Target: a carboxypeptidase regulatory-like domain-containing protein from Planctomycetia (possibly one domain of it): MLRVPLVLCLLAAGCSGGPKLAEVEGVVKLNGKPLSGIQVEFWPEGSGPRSIGVTDEQGRFTLSSDDGKKKGAVVGKHKVVLKDVGVMGDKFLGRAGENVDMTKGQKPRIGGQYADPTKTPLTRDVTTGKCNIELDLKDP
Binder: the starting nanobody, numbered sequentially along its chain: QVQLVESGGGLVQPRGSLRLSCAASGFTDHVILSSWYRQAPGKEREMVSTIRYFDSKTNYSDSVKGRFTISRDNAKNTVYLHMNSLKPEDTAVYYCNARFPYGSPWGQGTQVTVSS

The predicted pose of the binder on its target:
């Protein structure tokens, strides 16, 4: 006589089409200073696609699904992966016979643990409505 | 998926000018870097110019500095290469490339021929 039926409210939504997405905007900082040229990846802990964005000159980003079809990120918890694309080297542009060394004289600006979804210390929740997310990295 | 289409190539006399366009279509969000490359017959493809999206920093090969200018029009999803003071050595197929988090497509190329 137990479990009868609290599944009903979810059916009222009626729309098909996979997980709900919410718009996400945010900023990446290092020790309080905005970082440009950071690729931001939201890896859902539940089901659904990753979402990706790149920070602008003010360190701000928005997210889109990584299949390029939808803006935002799935609602729920995410691991956050960060990749420093602002210091890309000749390997970035030198494959297939082209060489532009955009990183000559530069060091990576953030620690390598952020680039690995199994090691990143960053998690964030995406909620319904518009999310504004701050990622303030500390000196490693 | 993103597709890039170059246009604006053609035959031009020395010291002439051309403007190449690279129009992007599809999901063009989050471009990281746009680039022009060229390949002359019998030579390897070489970088001509790049523009970094997030701060608009430009780069040019030494062979084109002061003569070529790369620019973007975000409303049209188009990158331009303004080529001035053209020389026979600039004769090549010009390709655009764009780097996205989800891929780095190339255009099919546009021929530029500078008569001697």
């Amino acid at each position: 006589m137990l479990r009868v039926p609290l599944v009903l409210c979810l059916l009222a939504a009626g729309c098909s089409g996979g997980p709900k997405l919410a718009e996400v905007e945010g900023v990446v900082k290092l020790n309080g200073k905005p970082l440009s040229g950071i690729q931001v990846e939201f890896w859902p802990e539940g089901s659904g696609p990753r979402s990706i964005g790149v920070t602008d000159e003010q360190g701000r980003f928005t997210l889109s699904s990584d299949d390029g079809k939808k803006k935002g990120a799935v609602v729920g918890k995410h691991k956050v992966v960060l990749k420093d694309v602002g210091v890309m080297g000749d390997k970035f542009l030198g494959r297939a016979g082209e060489n532009v060394d955009m990183t000559k004289g530069q060091k990576p600006r953030i620690g390598g643990q952020y680039a690995d979804p199994t090691k990143t210390p960053l998690t964030r929740d995406v909620t319904t409505g518009k999310c504004n997310i701050e990622l303030d990295l500390k000196d490693p | 998926q993103v597709q890039l289409v170059e246009s604006g190539g053609g035959l031009v006399q020395p010291r002439g000018s051309l403007r190449l366009s690279c129009a992007a279509s599809g999901f063009t969000d989050h471009v990281i870097l746009s680039s022009w490359y060229r390949q002359a017959p019998g030579k390897e493809r070489e970088m001509v110019s790049t523009i970094r999206y997030f701060d608009s920093k430009t780069n040019y090969s030494d062979s084109v500095k002061g003569r070529f200018t790369i620019s973007r029009d975000n409303a049209k999803n188009t990158v331009y290469l303004h080529m001035n003071s053209l020389k026979p050595e600039d004769t090549a197929v010009y390709y655009c490339n764009a780097r996205f988090p989800y891929g780095s497509p190339w255009g099919q190329g546009t021929q530029v021929t500078v008569s001697s």

Every structure and outcome here is computed: nobody has made or tested these binders, so all effects on binding are predictions.

## Trial 1

Q: The first parent is the starting design. Its F54, in CDR2, packs against the target's S36, G37, D56 and G86, and neighboring D55 rests on the target's E57. If we swap in the F54->N / D55->N variant, is the binder predicted to hold onto the target any differently?

A: Yes, it is predicted to lose hold, so the parent stays. N54 hydrogen-bonds to S36 and still touches G37, but gives up D56 and G86, while N55 has only a marginal contact with E57. The pose shifts, and the binder's R99 leaves the target's M88. A likely reason is that asparagine is smaller than phenylalanine and covers less surface, though the pair can't be separated.

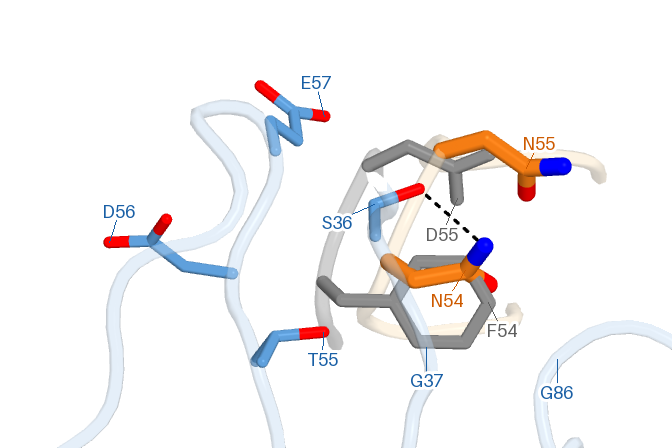
F54->N / D55->N, with the old side chains in gray, the new ones in orange, and the target's S36, G37, T55, D56, E57 and G86 in blue. Throughout, dashed lines are the polar contacts of just the one model drawn; the discussion ignores those that don't recur across predictions.

## Trial 2

Q: In CDR1, the parent's F27 packs on the target's S64 and G68. In CDR2, its R52 hydrogen-bonds to the backbone of the target's G86. Indicate whether F27->L / R52->H is predicted to raise, lower, or preserve binding.

A: Predicted to lower it, by a wide margin; the parent is kept. The model finds no placement it trusts, so there are no new contacts to read. Histidine is shorter than arginine and less reliably charged, which may matter, but the trial doesn't show which replacement does the harm.

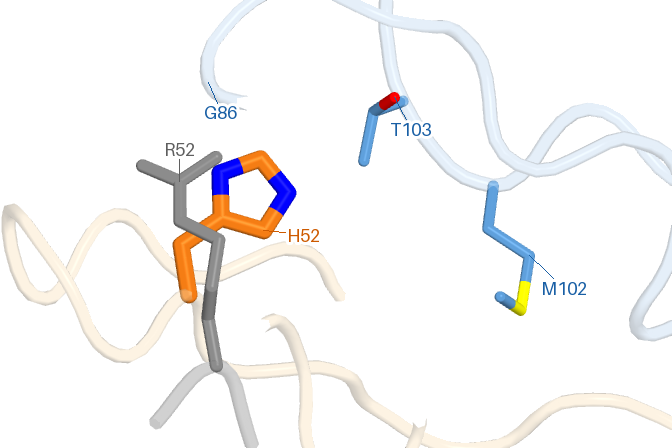
R52->H beside the target's G86, M102 and T103.

## Trial 3

Q: F54 packs on the target's S36, G37, D56 and G86, and P101, in CDR3, packs on the target's Q39 and I52. Characterise the predicted binding outcome of F54->N / P101->H.

A: Severely impaired binding, by prediction, and the parent is unchanged. Again no dependable pose emerges. Both replacements put a more polar side chain where a nonpolar one was in contact, a plausible but unproven cause.

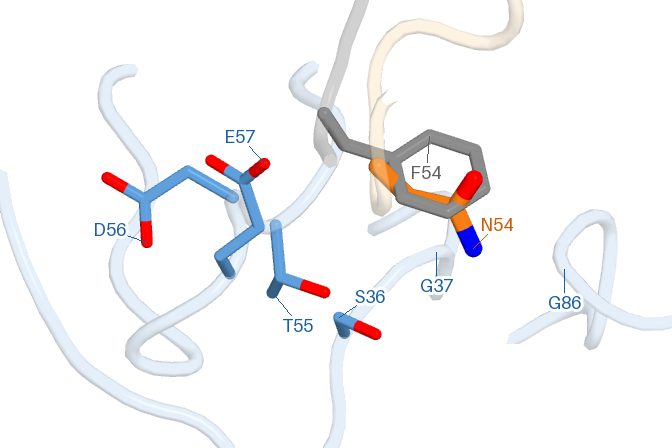
F54->N beside the target's S36, G37, T55, D56, E57 and G86.

## Trial 4

Q: R52 bonds to the backbone of the target's G86, and F54 covers the target's S36, G37, D56 and G86. Tell me if R52->K / F54->L is predicted to compromise binding.

A: Yes, predicted binding is badly compromised, and the parent stands. The new contacts can't be read, because the modelled pose is unreliable. Lysine keeps arginine's positive charge and leucine stays nonpolar, so preserving those broad properties is apparently not enough for this pair.

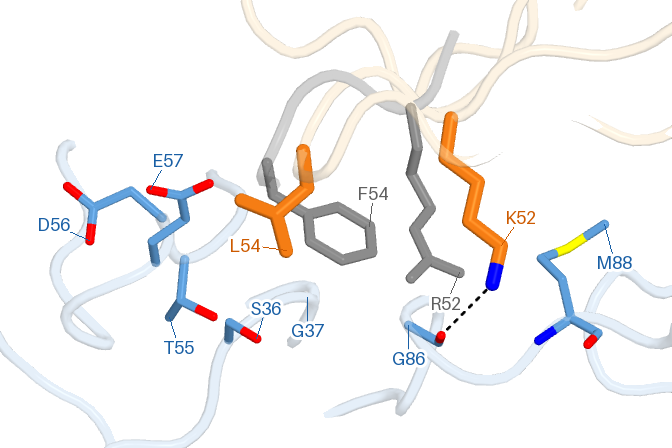
R52->K / F54->L beside the target's S36, G37, T55, D56, E57, G86 and M88.

## Trial 5

Q: H30, in CDR1, hydrogen-bonds to the target's S64 and to the backbone of I52, and packs on G53. Y102, in CDR3, only grazes the target's D66. Determine whether the H30->N / Y102->W variant is predicted to retain, exceed, or fall short of the parent's binding.

A: It is predicted to retain it, at about the same level, so neither replacement is carried forward. N30 packs on G53 and V54 and bonds to the backbone of V54; W102 packs on D67 and G68. As the pose shifts, the binder's F27 reaches the target's K71 and R52 trades the backbone of G86 for that of M102, but I32 loses V85 and F54 loses G86. Gains and losses probably offset each other.

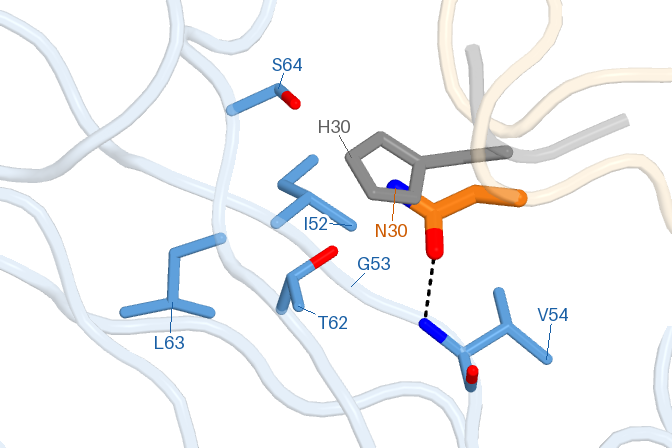
H30->N beside the target's I52, G53, V54, T62, L63 and S64.

## Trial 6

Q: D29, in CDR1, forms a salt bridge with the target's K71, while R52 bonds to the backbone of the target's G86. If we swap in the D29->N / R52->K variant, is the binder predicted to hold on any differently?

A: Yes, it is predicted to hold less well; the parent remains. N29 makes only slight contact with S64, K52 packs on M88 instead of bonding to G86, and the binder's R99 loses M88 as the pose shifts. Asparagine has no charge to pair with K71, a likely part of the loss, though R52->K may share the blame.

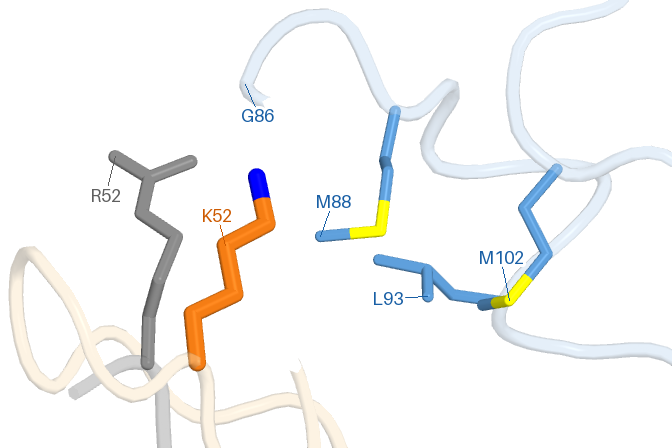
R52->K beside the target's G86, M88, L93 and M102.

## Trial 7

Q: F54 packs on the target's S36, G37, D56 and G86. N59, also in CDR2, has no steady target contact. Indicate whether F54->M / N59->H is predicted to raise, lower, or preserve binding.

A: Predicted to lower it, and the parent is retained. M54 keeps S36, G37 and G86 but not D56, and H59 finds no lasting partner. The pose shifts: H30 and P101 gain V54, and H30 also gains T62, but H30 loses its bond to I52's backbone, D55 loses E57 and R99 loses M88. Those losses away from the replaced positions may outweigh the gains.

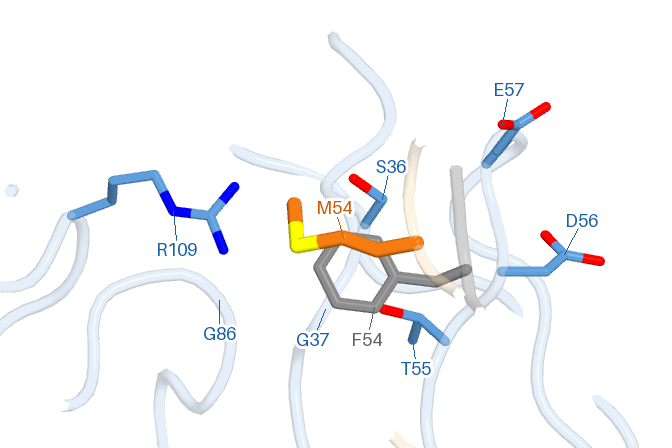
F54->M beside the target's S36, G37, T55, D56, E57, G86 and R109.

## Trial 8

Q: D55 packs on the target's E57, and P101 packs on the target's Q39 and I52. Characterise the predicted binding outcome of D55->Q / P101->I.

A: Strongly impaired binding is predicted, and the parent stays in place. With no trustworthy pose, the contacts can't explain why. Isoleucine is bulkier than proline and may fit poorly, but glutamine's loss of charge at 55 could contribute too.

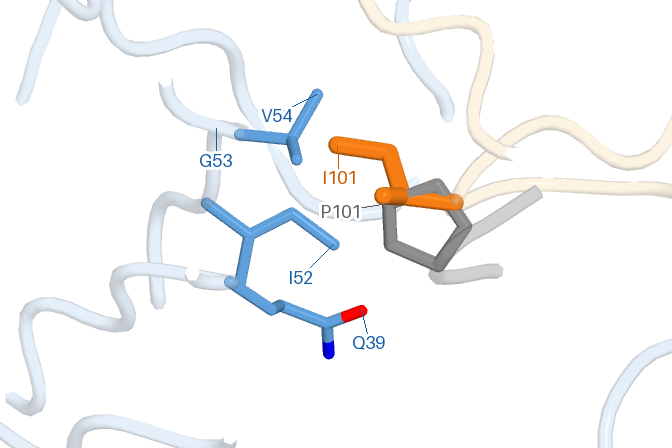
P101->I beside the target's Q39, I52, G53 and V54.

## Trial 9

Q: H30 bonds to the target's S64 and the backbone of I52 and packs on G53; F54 packs on the target's S36, G37, D56 and G86. Tell me if H30->N / F54->M is predicted to compromise binding.

A: It doesn't; predicted binding is stronger, and this variant becomes the parent. N30 packs on G53 and V54 and bonds to the backbones of V54 and T62. M54 packs on S36, G37 and G86, and its own backbone bonds to S36. In the shifted pose F27 gains K71, D29 bonds to T62 and Y37 meets R95, while I32 loses V85, R52 loses G86 and D55 loses E57. The added polar bonds are a likely help, but the pair's credit is shared.

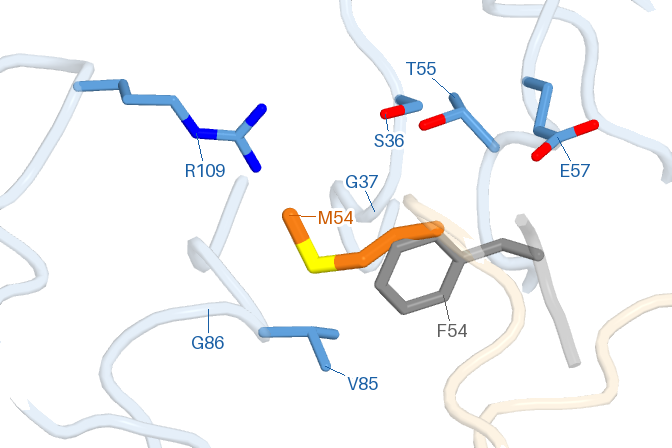
F54->M beside the target's S36, G37, T55, E57, V85, G86 and R109.

## Trial 10

Q: In the new parent, Y53, in CDR2, only skims the target's E57. R99, in CDR3, bonds to the backbone of the target's F92 and packs on L93. Determine whether the Y53->N / R99->E variant is predicted to retain, exceed, or fall short of the parent's binding.

A: It is predicted to fall short, so the parent holds its place. N53 is as peripheral as Y53 was. E99 forms a salt bridge with the target's K91 but gives up F92 and L93, and R52 regains the backbone of G86. Reversing the charge at 99 may cost more than the new salt bridge returns, though the contacts don't settle it.

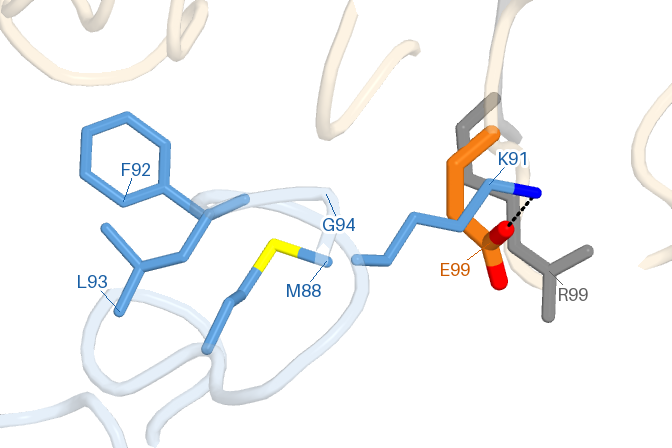
R99->E beside the target's M88, K91, F92, L93 and G94.

## Trial 11

Q: F27 packs on the target's S64 and K71, and T58, in CDR2, lies just within reach of the target's M102. If we swap in the F27->L / T58->I variant, is the binder predicted to hold on any differently?

A: Yes, it is predicted to hold on better, and it becomes the parent. L27 settles along G68, K69, K70 and K71, while I58 has no steady contact and Y102 loses D67. Leucine's compact nonpolar side chain probably suits the nonpolar stems of those lysines, although T58->I came along with it.

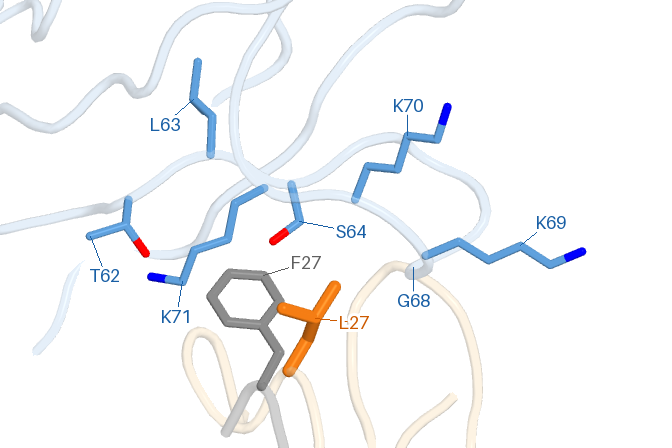
F27->L beside the target's T62, L63, S64, G68, K69, K70 and K71.

## Trial 12

Q: The parent's L27 packs along the target's G68, K69, K70 and K71, and its R99 forms a salt bridge with the target's D90. Indicate whether L27->I / R99->F is predicted to raise, lower, or preserve binding.

A: Predicted to lower it greatly; the parent survives. I27 touches only K69 and K70, and F99 packs on F92 and L93. I32 gains V85, but K57 loses M102 and N59 loses V100. Phenylalanine cannot pair with D90's charge, one likely cost, with the narrower contact at 27 another candidate.

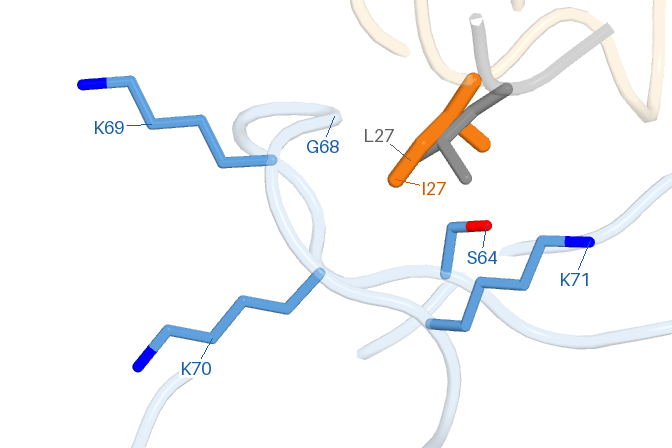
L27->I beside the target's S64, G68, K69, K70 and K71.

## Trial 13

Q: M54 packs on the target's S36, G37 and G86, with a bond from its backbone to S36. N59 packs on the target's V100. Characterise the predicted binding outcome of M54->F / N59->A.

A: Improved binding, by prediction, and a new parent. F54 keeps the backbone bond to S36 and packs on S36, G37 and V85; A59 still packs on V100. Y102 gains D66, while N30 no longer packs on V54. Small, nonpolar alanine plausibly sits more easily against V100, but the return of the aromatic ring at 54 could matter as much.

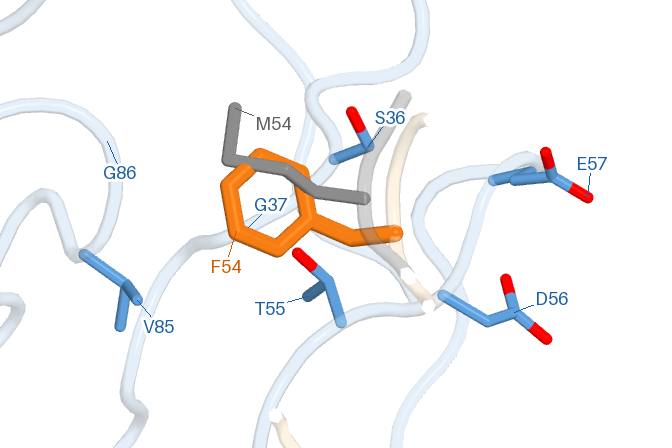
M54->F beside the target's S36, G37, T55, D56, E57, V85 and G86.

## Trial 14

Q: D55 makes only passing contact with the target's E57, and Y102 packs on the target's S64, D66 and G68. Tell me if D55->E / Y102->L is predicted to compromise binding.

A: Yes, predicted binding drops sharply, and the parent stays. E55 gains a hydrogen bond to S36 and a salt bridge with R109, yet L102 reaches only I52 and D66. The pose shifts: N30 and F54 gain V54 and I32 gains V85, but L27 loses K69 and K70 and D29 loses its bond to T62. Losing the aromatic ring at 102 may be part of the cause.

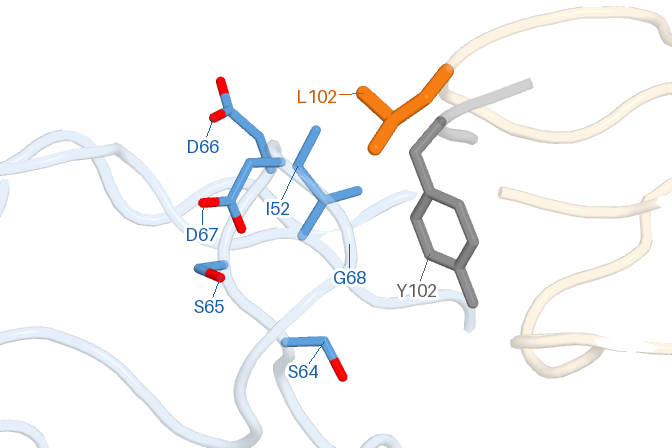
Y102->L beside the target's I52, S64, S65, D66, D67 and G68.

## Trial 15

Q: S56, in CDR2, hydrogen-bonds to the target's E57, and P101 packs on the target's I52 and V54. Determine whether the S56->G / P101->G variant is predicted to retain, exceed, or fall short of the parent's binding.

A: It is predicted to fall far short, and the parent is kept. G56 has no steady contact, and G101 comes near only Q39. N30 swaps the backbone of T62 for that of I52, and F54 loses its backbone bond to S36. Glycine has no side chain to replace either lost contact, which probably explains much of the drop.

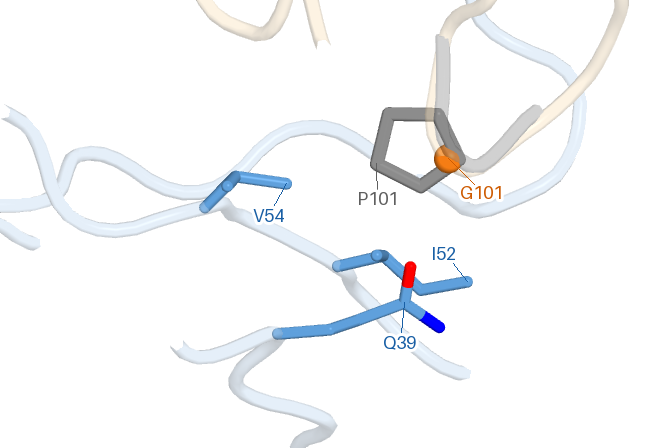
P101->G beside the target's Q39, I52 and V54.

## Trial 16

Q: F54 packs on the target's S36, G37 and V85, with a backbone bond to S36, and S56 hydrogen-bonds to the target's E57. If we swap in the F54->L / S56->A variant, is the binder predicted to hold on any differently?

A: Yes, it is predicted to lose hold badly, and the parent is unchanged. L54 packs only on G37, A56 has no steady partner, and K57 loses M102 as the pose shifts. Leucine is smaller than phenylalanine, and alanine's side chain cannot hydrogen-bond; either could contribute.

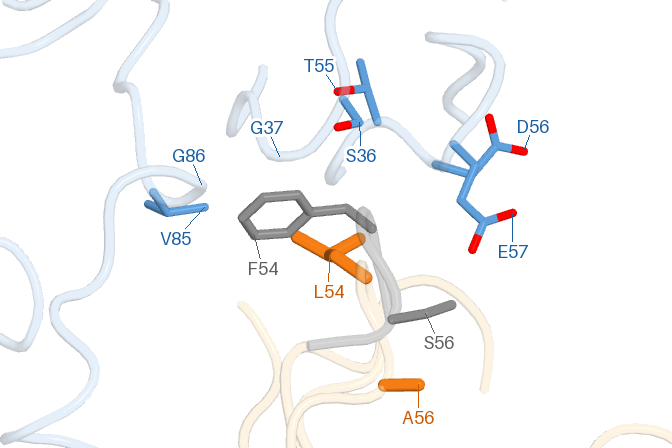
F54->L / S56->A beside the target's S36, G37, T55, D56, E57, V85 and G86.

## The best design

The overall best is the variant from trial 13, predicted to bind far better than the start. It differs by F27->L, H30->N, T58->I and N59->A; position 54 is phenylalanine again: QVQLVESGGGLVQPRGSLRLSCAASGLTDNVILSSWYRQAPGKEREMVSTIRYFDSKIAYSDSVKGRFTISRDNAKNTVYLHMNSLKPEDTAVYYCNARFPYGSPWGQGTQVTVSS

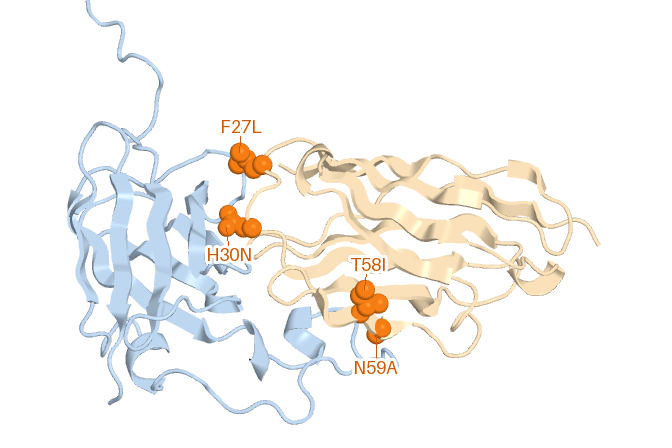
The whole final complex, with the target in pale blue, the binder in pale orange, and the side chains that differ from the start as orange spheres.

## What this target wants from a binder

The predictions favor a compact nonpolar residue at 27, where leucine lies along the target's G68 to K71, and an acidic one at 29, where D29 pairs with K71 and bonds to T62. At 30, asparagine bonds to the backbones of V54 and T62; it was level in one pair and better in another, so its own share is uncertain.

In CDR2, they favor phenylalanine at 54, against S36, G37 and V85. Asparagine and leucine appeared only in losing pairs there, while methionine had mixed results. Arginine is the safer choice at 52, where it now reaches M102; histidine and lysine both came with losses. Serine at 56 bonds to E57, and small alanine at 59 suits V100.

In CDR3, keep R99 for its positive charge near D90, P101 against I52 and V54, and an aromatic residue at 102 near S64, D66 and G68. Tryptophan was level there in its pair, while leucine came with a large loss.

What to avoid is shrinking 54, removing the charge at 29, reversing or removing it at 99, and replacing P101. Since every trial paired two replacements, these are leanings, not isolated effects.